Scientist: The starting design is a nanobody against a bacterial DUF2750 domain-containing protein.

The target sequence is MSQSASQAAIFYRDVESSKKVWTIKDSGGFPAPKNRDGIRAMPFWSSKSRAEIIIKTVKAYKGFEPVELDLNTFYNYWLKILKSHKQLVGINWSGKKAVGYDIPPEHIINWIDKIRDTKNI

The nanobody sequence is DVQLVESGGGLVQAGGSLRLSCAASGFTSSSGFSYWGRQAPGKGREWVSGIFWDDGSTAYASSVKGRFTISRDNAKNTLYLQMNNLKPEDTALYYCARIGYSHTDRYRQYWGQGTQVTVSS

The two are predicted to dock like this:
């Protein structure tokens, strides 16, 4: 809980600064595995190195490659798709089991809406 | 088996209009998300507009909002982009893409080959 909460806080801070997120894929596409609650979540990371650590250390993701997304692609494409499919956003999953906070895409959509409104002023 | 084929590109004078089409085959569902992207010479990829097949909700990049209109025809499995008031900076290879959810814990992305749009001043 505390490590997952710390990793989640880092995600928001780093994405606000960089306007970039990373996910991973293989020849079968982008993963959306079920979490402990049986709900699917698609993972995203706030840095390439975080995604690379998962690829390197987690057996289930061996052979995957990192995929960089700008904030517009994350917002207009992935968050909308996950919302439409009632699936979650995994943020900064870490550790040998690649787990962390999984949150509704609506929360991140609302957060991006707020930071965009602030920057327009 | 999945195929996306764009058409409707060409050379047009600034201020003119074009309508792009993206015919899809090999999809068995009217669900999912489709979008248009573009890549101009010497620039990275830019997301342009997207639409959800189930409820028809749309999103647009700020650079095209008010000038471009995305639509779909569920019966023909075809995606459209109406481009009005075209500017030289709209010159790009325009491609359509579609995301479908697979049974193997993956989101799969499919791409067309693209259709060239050239806007002369």
């Amino acid at each position: 809980m505390s490590q997952s909460a710390s990793q989640a806080a880092i995600f928001y801070r780093d994405v606000e600064s960089s306007k970039k997120v990373w996910t991973i894929k293989d020849s079968g596409g982008f993963p959306a595995p079920k979490n402990r609650d049986g709900i699917r979540a698609m993972p995203f990371w706030s840095s390439k190195s975080r995604a690379e650590i998962i690829i390197k250390t987690v057996k289930a993701y061996k052979g995957f490659e990192p995929v960089e997304l700008d904030l517009n692609t994350f917002y207009n494409y992935w968050l909308k798709i996950l919302k439409s499919h009632k699936q979650l956003v995994g943020i900064n999953w870490s550790g040998k089991k690649a787990v962390g906070y999984d949150i509704p895409p609506e929360h991140i959509i609302n957060w991006i809406d707020k930071i965009r409104d602030t920057k327009n002023i | 088996d999945v195929q996306l084929v764009e058409s409707g590109g060409g050379l047009v004078q600034a201020g003119g209009s074009l309508r792009l089409s993206c015919a899809a085959s090999g999809f068995t569902s009217s669900s999912g998300f489709s979008y248009w992207g573009r890549q101009a010479p010497g620039k990275g990829r830019e997301w342009v507009s997207g639409i959800f097949w189930d409820d028809g909700s749309t999103a647009y990049a700020s650079s095209v909002k008010g000038r471009f209109t995305i639509s779909r025809d569920n019966a023909k499995n075809t995606l459209y982009l109406q481009m009005n008031n075209l500017k030289p900076e709209d010159t790009a290879l325009y491609y359509c893409a579609r995301i479908g959810y697979s049974h193997t814990d993956r989101y799969r992305q499919y791409w067309g080959q693209g259709t060239q749009v050239t806007v002369s001043s």

How does it sit on the target?

Colleague: It has no reliable placement. All structures and outcomes here are computed predictions, untested by experiment. Numbering runs sequentially along each chain, without an antibody scheme.

Scientist: What does R106→Y do in the binder's CDR3?

Colleague: With no settled pose, R106 has no assignable partners. The substitution is predicted to destabilize the complex. The mutant is also unplaced, so contacts cannot explain why. The starting design remains our template, the best design so far.

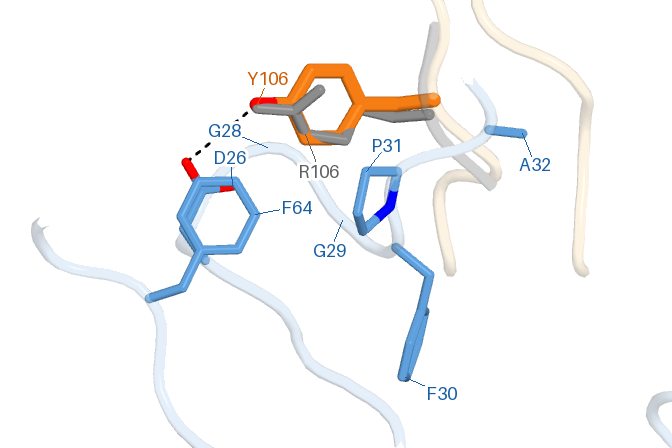
R106→Y is shown near target D26, F30 and F64, with the old side chain gray, the new orange and target residues blue. Here and below, any dashes link polar atoms that lie close in one sampled model; the text follows the consensus of the predictions, so the two can differ.

Scientist: And Y35→F in CDR1 with I99→V in CDR3?

Colleague: Neither original residue has dependable contacts. Predicted stability is about the same and the pose remains uncertain, so the template stays.

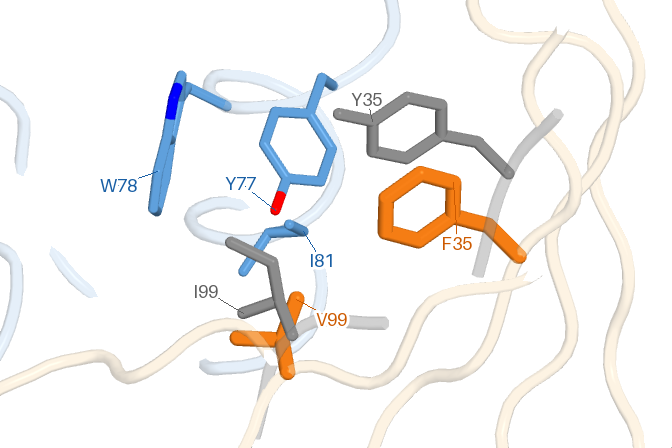
Y35→F and I99→V are shown with target Y77, W78 and I81.

Scientist: What about Q109→E in CDR3?

Colleague: The glutamine's partners are likewise unknown. Adding the charge makes little predicted difference and settles no pose, so it is not kept.

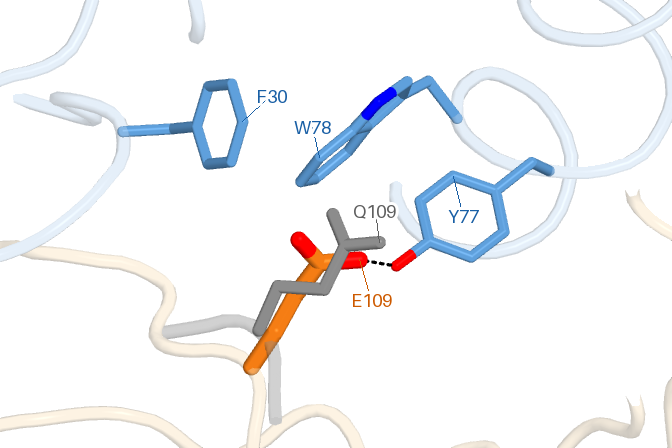
Q109→E appears beside target F30, Y77 and W78.

Scientist: How does F52→L in CDR2 fare?

Colleague: F52 has no trustworthy contacts either. This mutant is predicted to stabilize the complex and becomes the template. A defined pose emerges, with L52 against S84 in a target helix. The smaller side chain may fit there more easily.

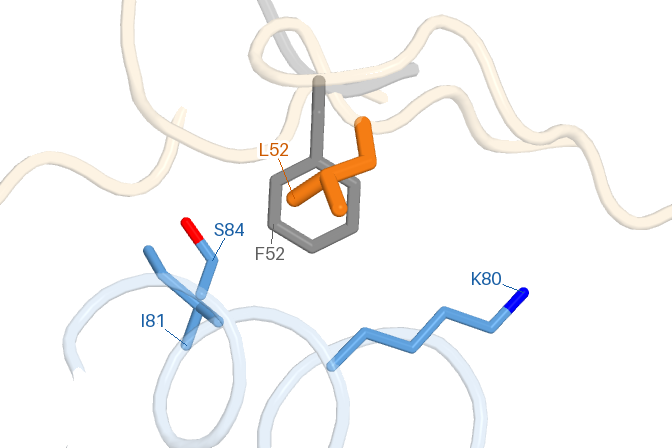
F52→L is drawn with target K80, I81 and S84.

Scientist: What happens with Y35→E and, in CDR2, S57→T?

Colleague: Y35 rests on target Y77, while S57 grazes target K80. The pair is predicted to destabilize the complex and is dropped. The pose becomes uncertain again. A charge may suit that aromatic neighbor poorly, though the two effects cannot be separated.

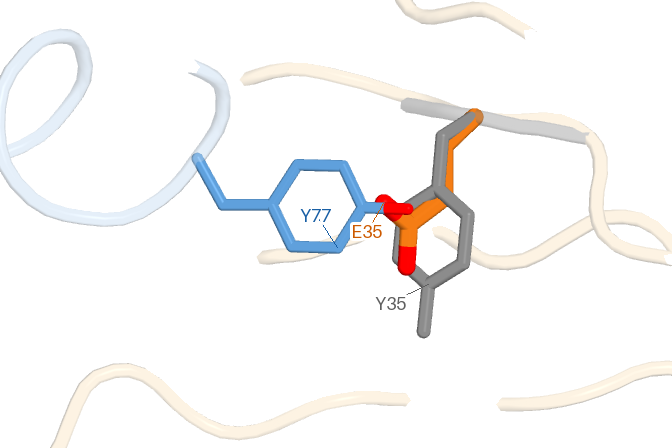
Y35→E is overlaid on the earlier design's pose beside target Y77.

Scientist: Suppose CDR1 takes G32→L and F33→Y?

Colleague: G32 hardly reaches target I81 and H85, and F33 lies against target N76, Y77 and I81. Together the substitutions are predicted to stabilize the complex, and both enter the template. L32 now packs against I81 and H85, while Y33 keeps Y77 and I81 and hydrogen-bonds to the N76 backbone. Either could help. Other contacts shift too, including a new salt bridge from binder D105 to target R40.

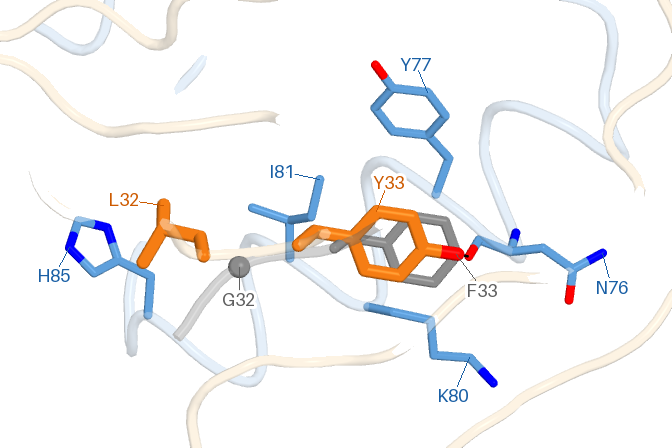
G32→L and F33→Y appear with target N76, Y77, I81 and H85.

Scientist: Binder I99 sits against target Y77, W78 and I81. What does I99→L do?

Colleague: It is predicted to destabilize the complex, so isoleucine stays. Leucine keeps W78 and I81 but loses Y77. Since the two are the same size, the position of the branch probably matters in this hydrophobic patch.

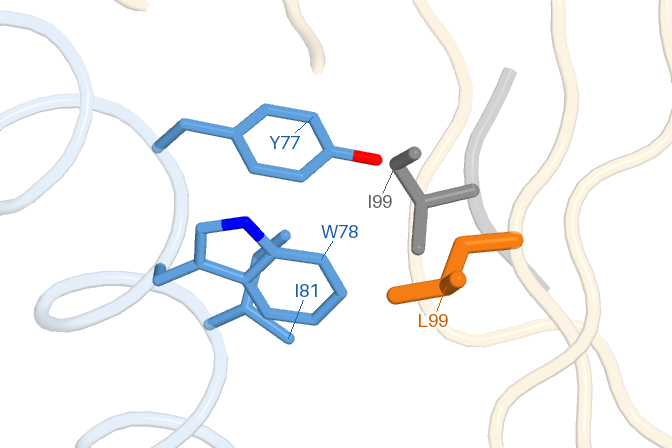
I99→L is shown among target Y77, W78 and I81.

Scientist: And D54→I in CDR2 with R108→L in CDR3?

Colleague: D54 hydrogen-bonds to target S84, and R108 leans on target G28. The prediction is a destabilized complex, so neither is kept. I54 only brushes S84, and L108 skims target G28 and G29. Losing the hydrogen bond is a plausible cost, but either substitution could be responsible.

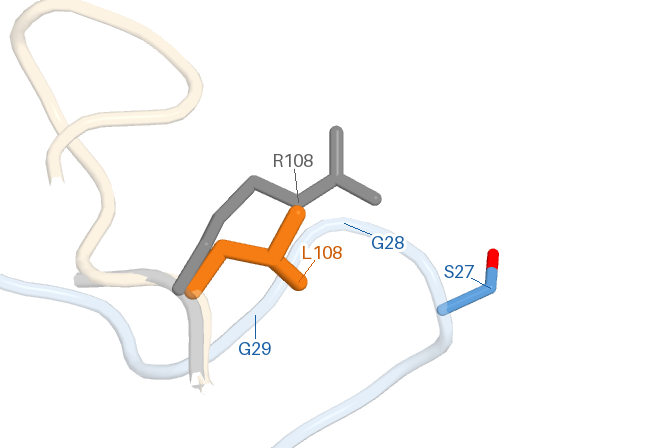
R108→L is drawn beside target S27, G28 and G29.

Scientist: What if I99→L comes with R106→Q?

Colleague: I99 occupies that hydrophobic patch. R106 forms a salt bridge with target D26 and lies along the target's loop residues G28, G29, F30, P31 and F64. This mutant is predicted to destabilize the complex greatly and is discarded. No reliable pose survives. I99→L alone costs less, suggesting that the shorter, neutral glutamine adds to the damage.

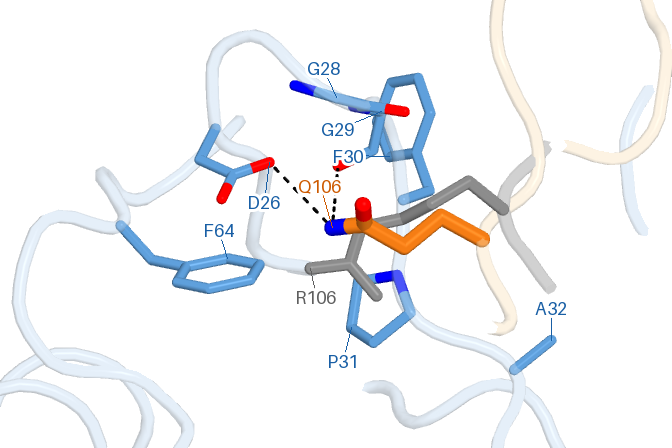
R106→Q appears with target D26, G28 through A32, and F64.

Scientist: How about R106→Y together with Q109→E?

Colleague: R106 has those same loop contacts, while Q109 touches target F30 and Y77 and hydrogen-bonds to the latter. Predicted stability hardly moves, and the template stands. Y106 still covers the loop, with a hydrogen bond to target D26 replacing the salt bridge. E109 keeps the bond to Y77 but leaves F30.

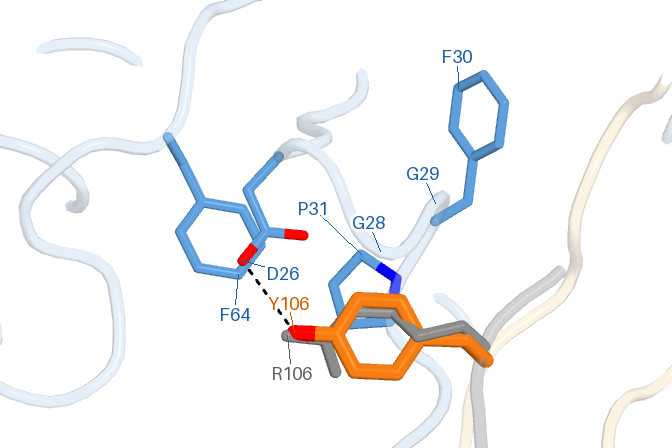
R106→Y is shown with target D26, G28 through P31, and F64.

Scientist: And R106→Y alone on this template?

Colleague: Replacing the arginine that pairs with target D26 is predicted to destabilize the complex sharply, so R106 stays. Tyrosine retains the loop packing but makes no bond to D26, which suggests packing alone is insufficient. Q109→E apparently compensates in the double mutant, though the contacts do not reveal how.

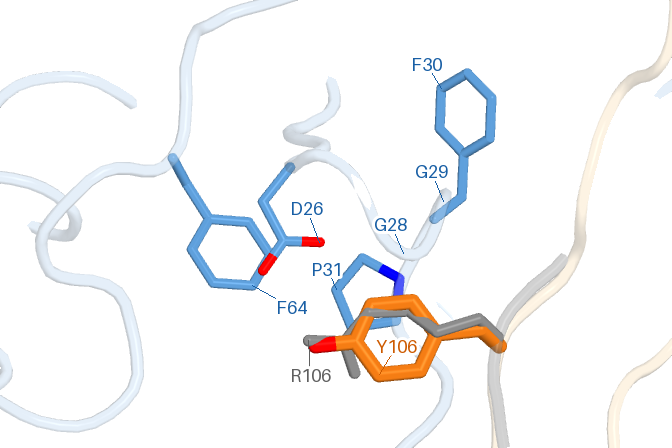
R106→Y is drawn near target D26, F30, P31 and F64.

Scientist: Binder L52 rests on target S84. What does the reversal, L52→F, do?

Colleague: Restoring the ring is predicted to destabilize the complex, and leucine remains. F52 reaches target K80, I81 and S84, but binder L32 loses target I81 and binder R106 loses target P31. The bulkier residue may gain its contacts at the expense of the fit elsewhere.

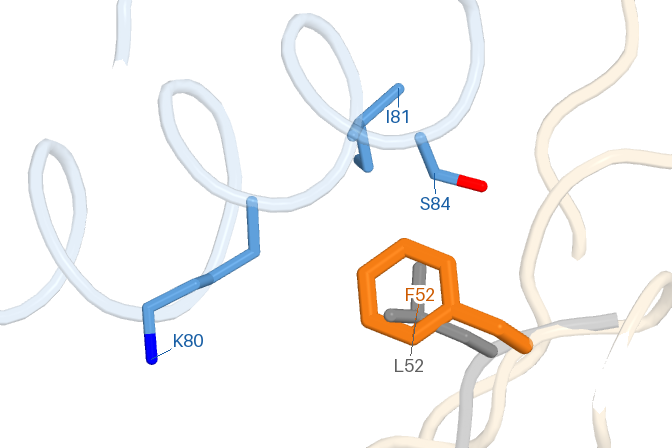
L52→F appears beside target K80, I81 and S84.

Scientist: What about D105→G in CDR3?

Colleague: D105 has its salt bridge with target R40 and a backbone hydrogen bond with target A32. Glycine is predicted to stabilize the complex and joins the template. It only lightly touches target F30, P31, A32 and R40, while binder R108 gains a hydrogen bond to the backbone of target S27. The contacts explain this poorly; perhaps glycine lets CDR3 adopt a less strained shape.

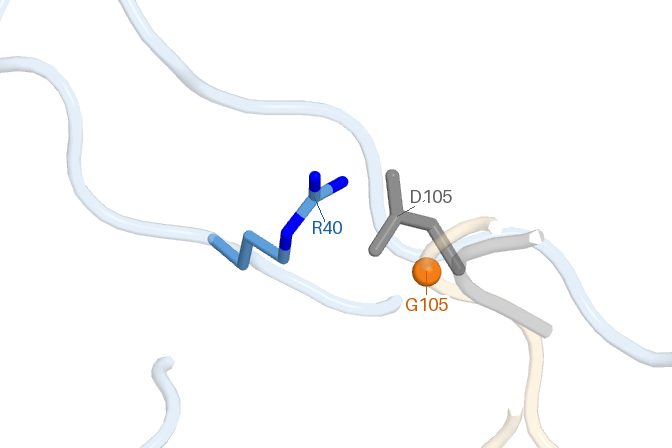
D105→G is shown with target R40.

Scientist: Binder R108 now bonds to target S27 and lies on target G28. What comes of R108→Q?

Colleague: The complex is predicted to be about as stable, so the template is unchanged. Glutamine hydrogen-bonds to the G28 backbone instead, and one backbone partner may be as useful as the other.

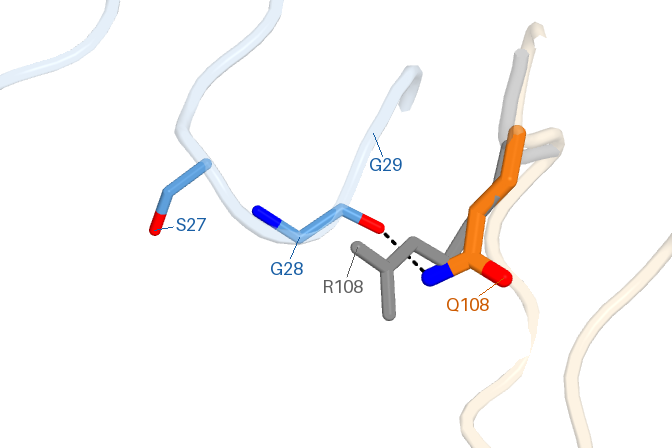
R108→Q is drawn with target S27, G28 and G29.

Scientist: And Y101→F with Q109→E, both in CDR3?

Colleague: Y101 hydrogen-bonds to target R40 and touches target H85, while Q109 bonds to target Y77. The combination is predicted to stabilize the complex, and both are carried forward. F101 packs against R40 and H85, and E109 keeps the Y77 bond and adds target F30. Binder R106 also regains target G29 and F30. Closer loop packing may be the reason, but neither substitution can take sole credit.

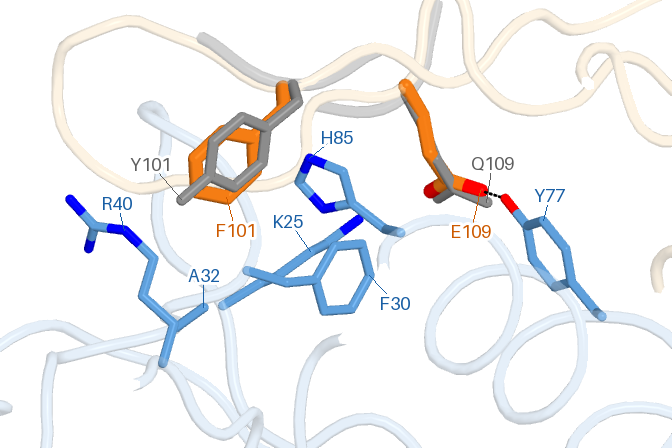
Y101→F and Q109→E appear with target F30, R40, Y77 and H85.

Scientist: Binder L32 lies against target I81 and H85. How does L32→F fare?

Colleague: A destabilized complex is predicted, so L32 stays. Phenylalanine merely grazes I81 and loses H85. Its rigid ring probably follows this helix surface less well than leucine does.

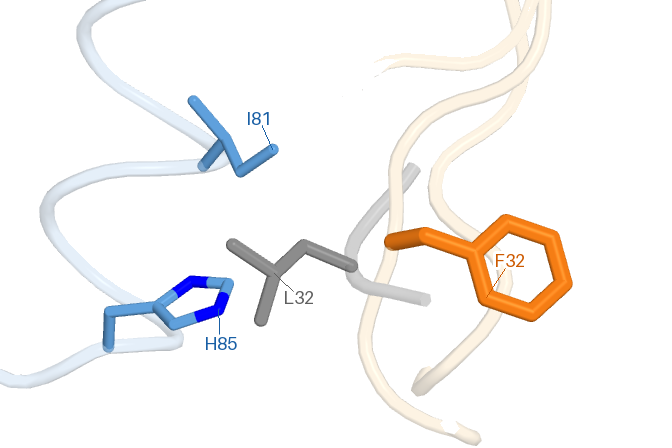
L32→F is shown beside target I81 and H85.

Scientist: Binder Y35 rests on target Y77. What does Y35→L do?

Colleague: Leucine is predicted to stabilize the complex and is kept. It still meets Y77, and binder L52 regains contact with target S84. A smaller hydrophobic side chain may let the nanobody settle better against the helix.

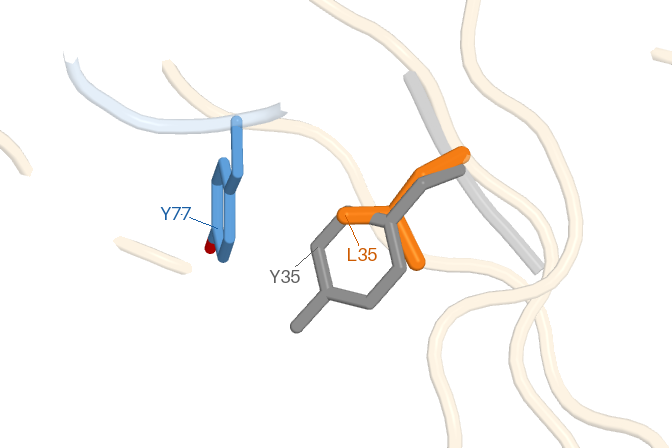
Y35→L is drawn beside target Y77.

Scientist: Which design is best overall?

Colleague: The one carrying G32→L, F33→Y, Y35→L, F52→L, Y101→F, D105→G and Q109→E. It is predicted to form a far more stable complex than the start, with a confidently modelled interface.

Its sequence is DVQLVESGGGLVQAGGSLRLSCAASGFTSSSLYSLWGRQAPGKGREWVSGILWDDGSTAYASSVKGRFTISRDNAKNTLYLQMNNLKPEDTALYYCARIGFSHTGRYREYWGQGTQVTVSS

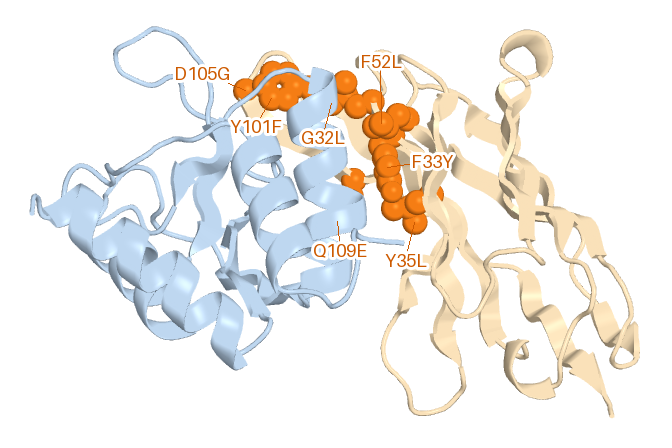
The whole final complex shows the target in pale blue and the binder in pale orange, with side chains that differ from the start as orange spheres.

Scientist: So what does this target want from a binder?

Colleague: The predictions favor well-fitted hydrophobic side chains along the target's helical surface from N76 to H85: leucines at binder positions 32, 35 and 52, isoleucine at 99, and aromatic rings at 33 and 101. Binder Y33, D54 and E109 add hydrogen bonds to target N76, S84 and Y77, respectively.

At the target's loop, they favor arginine at binder position 106, pairing with target D26, with glycine before it. In the final model, binder G105 and Y107 make backbone hydrogen bonds to target A32 and F30. Y107, never varied, also packs against target M42, W78, I81, L82 and H85. Binder position 108 accepts arginine or glutamine.

The predictions argue against phenylalanine at binder positions 32 or 52, leucine at 99, and leaving target D26 without a polar partner. More tentatively, since the evidence comes from paired substitutions, they disfavor a negative charge at binder position 35 and nonpolar replacements at 54 and 108.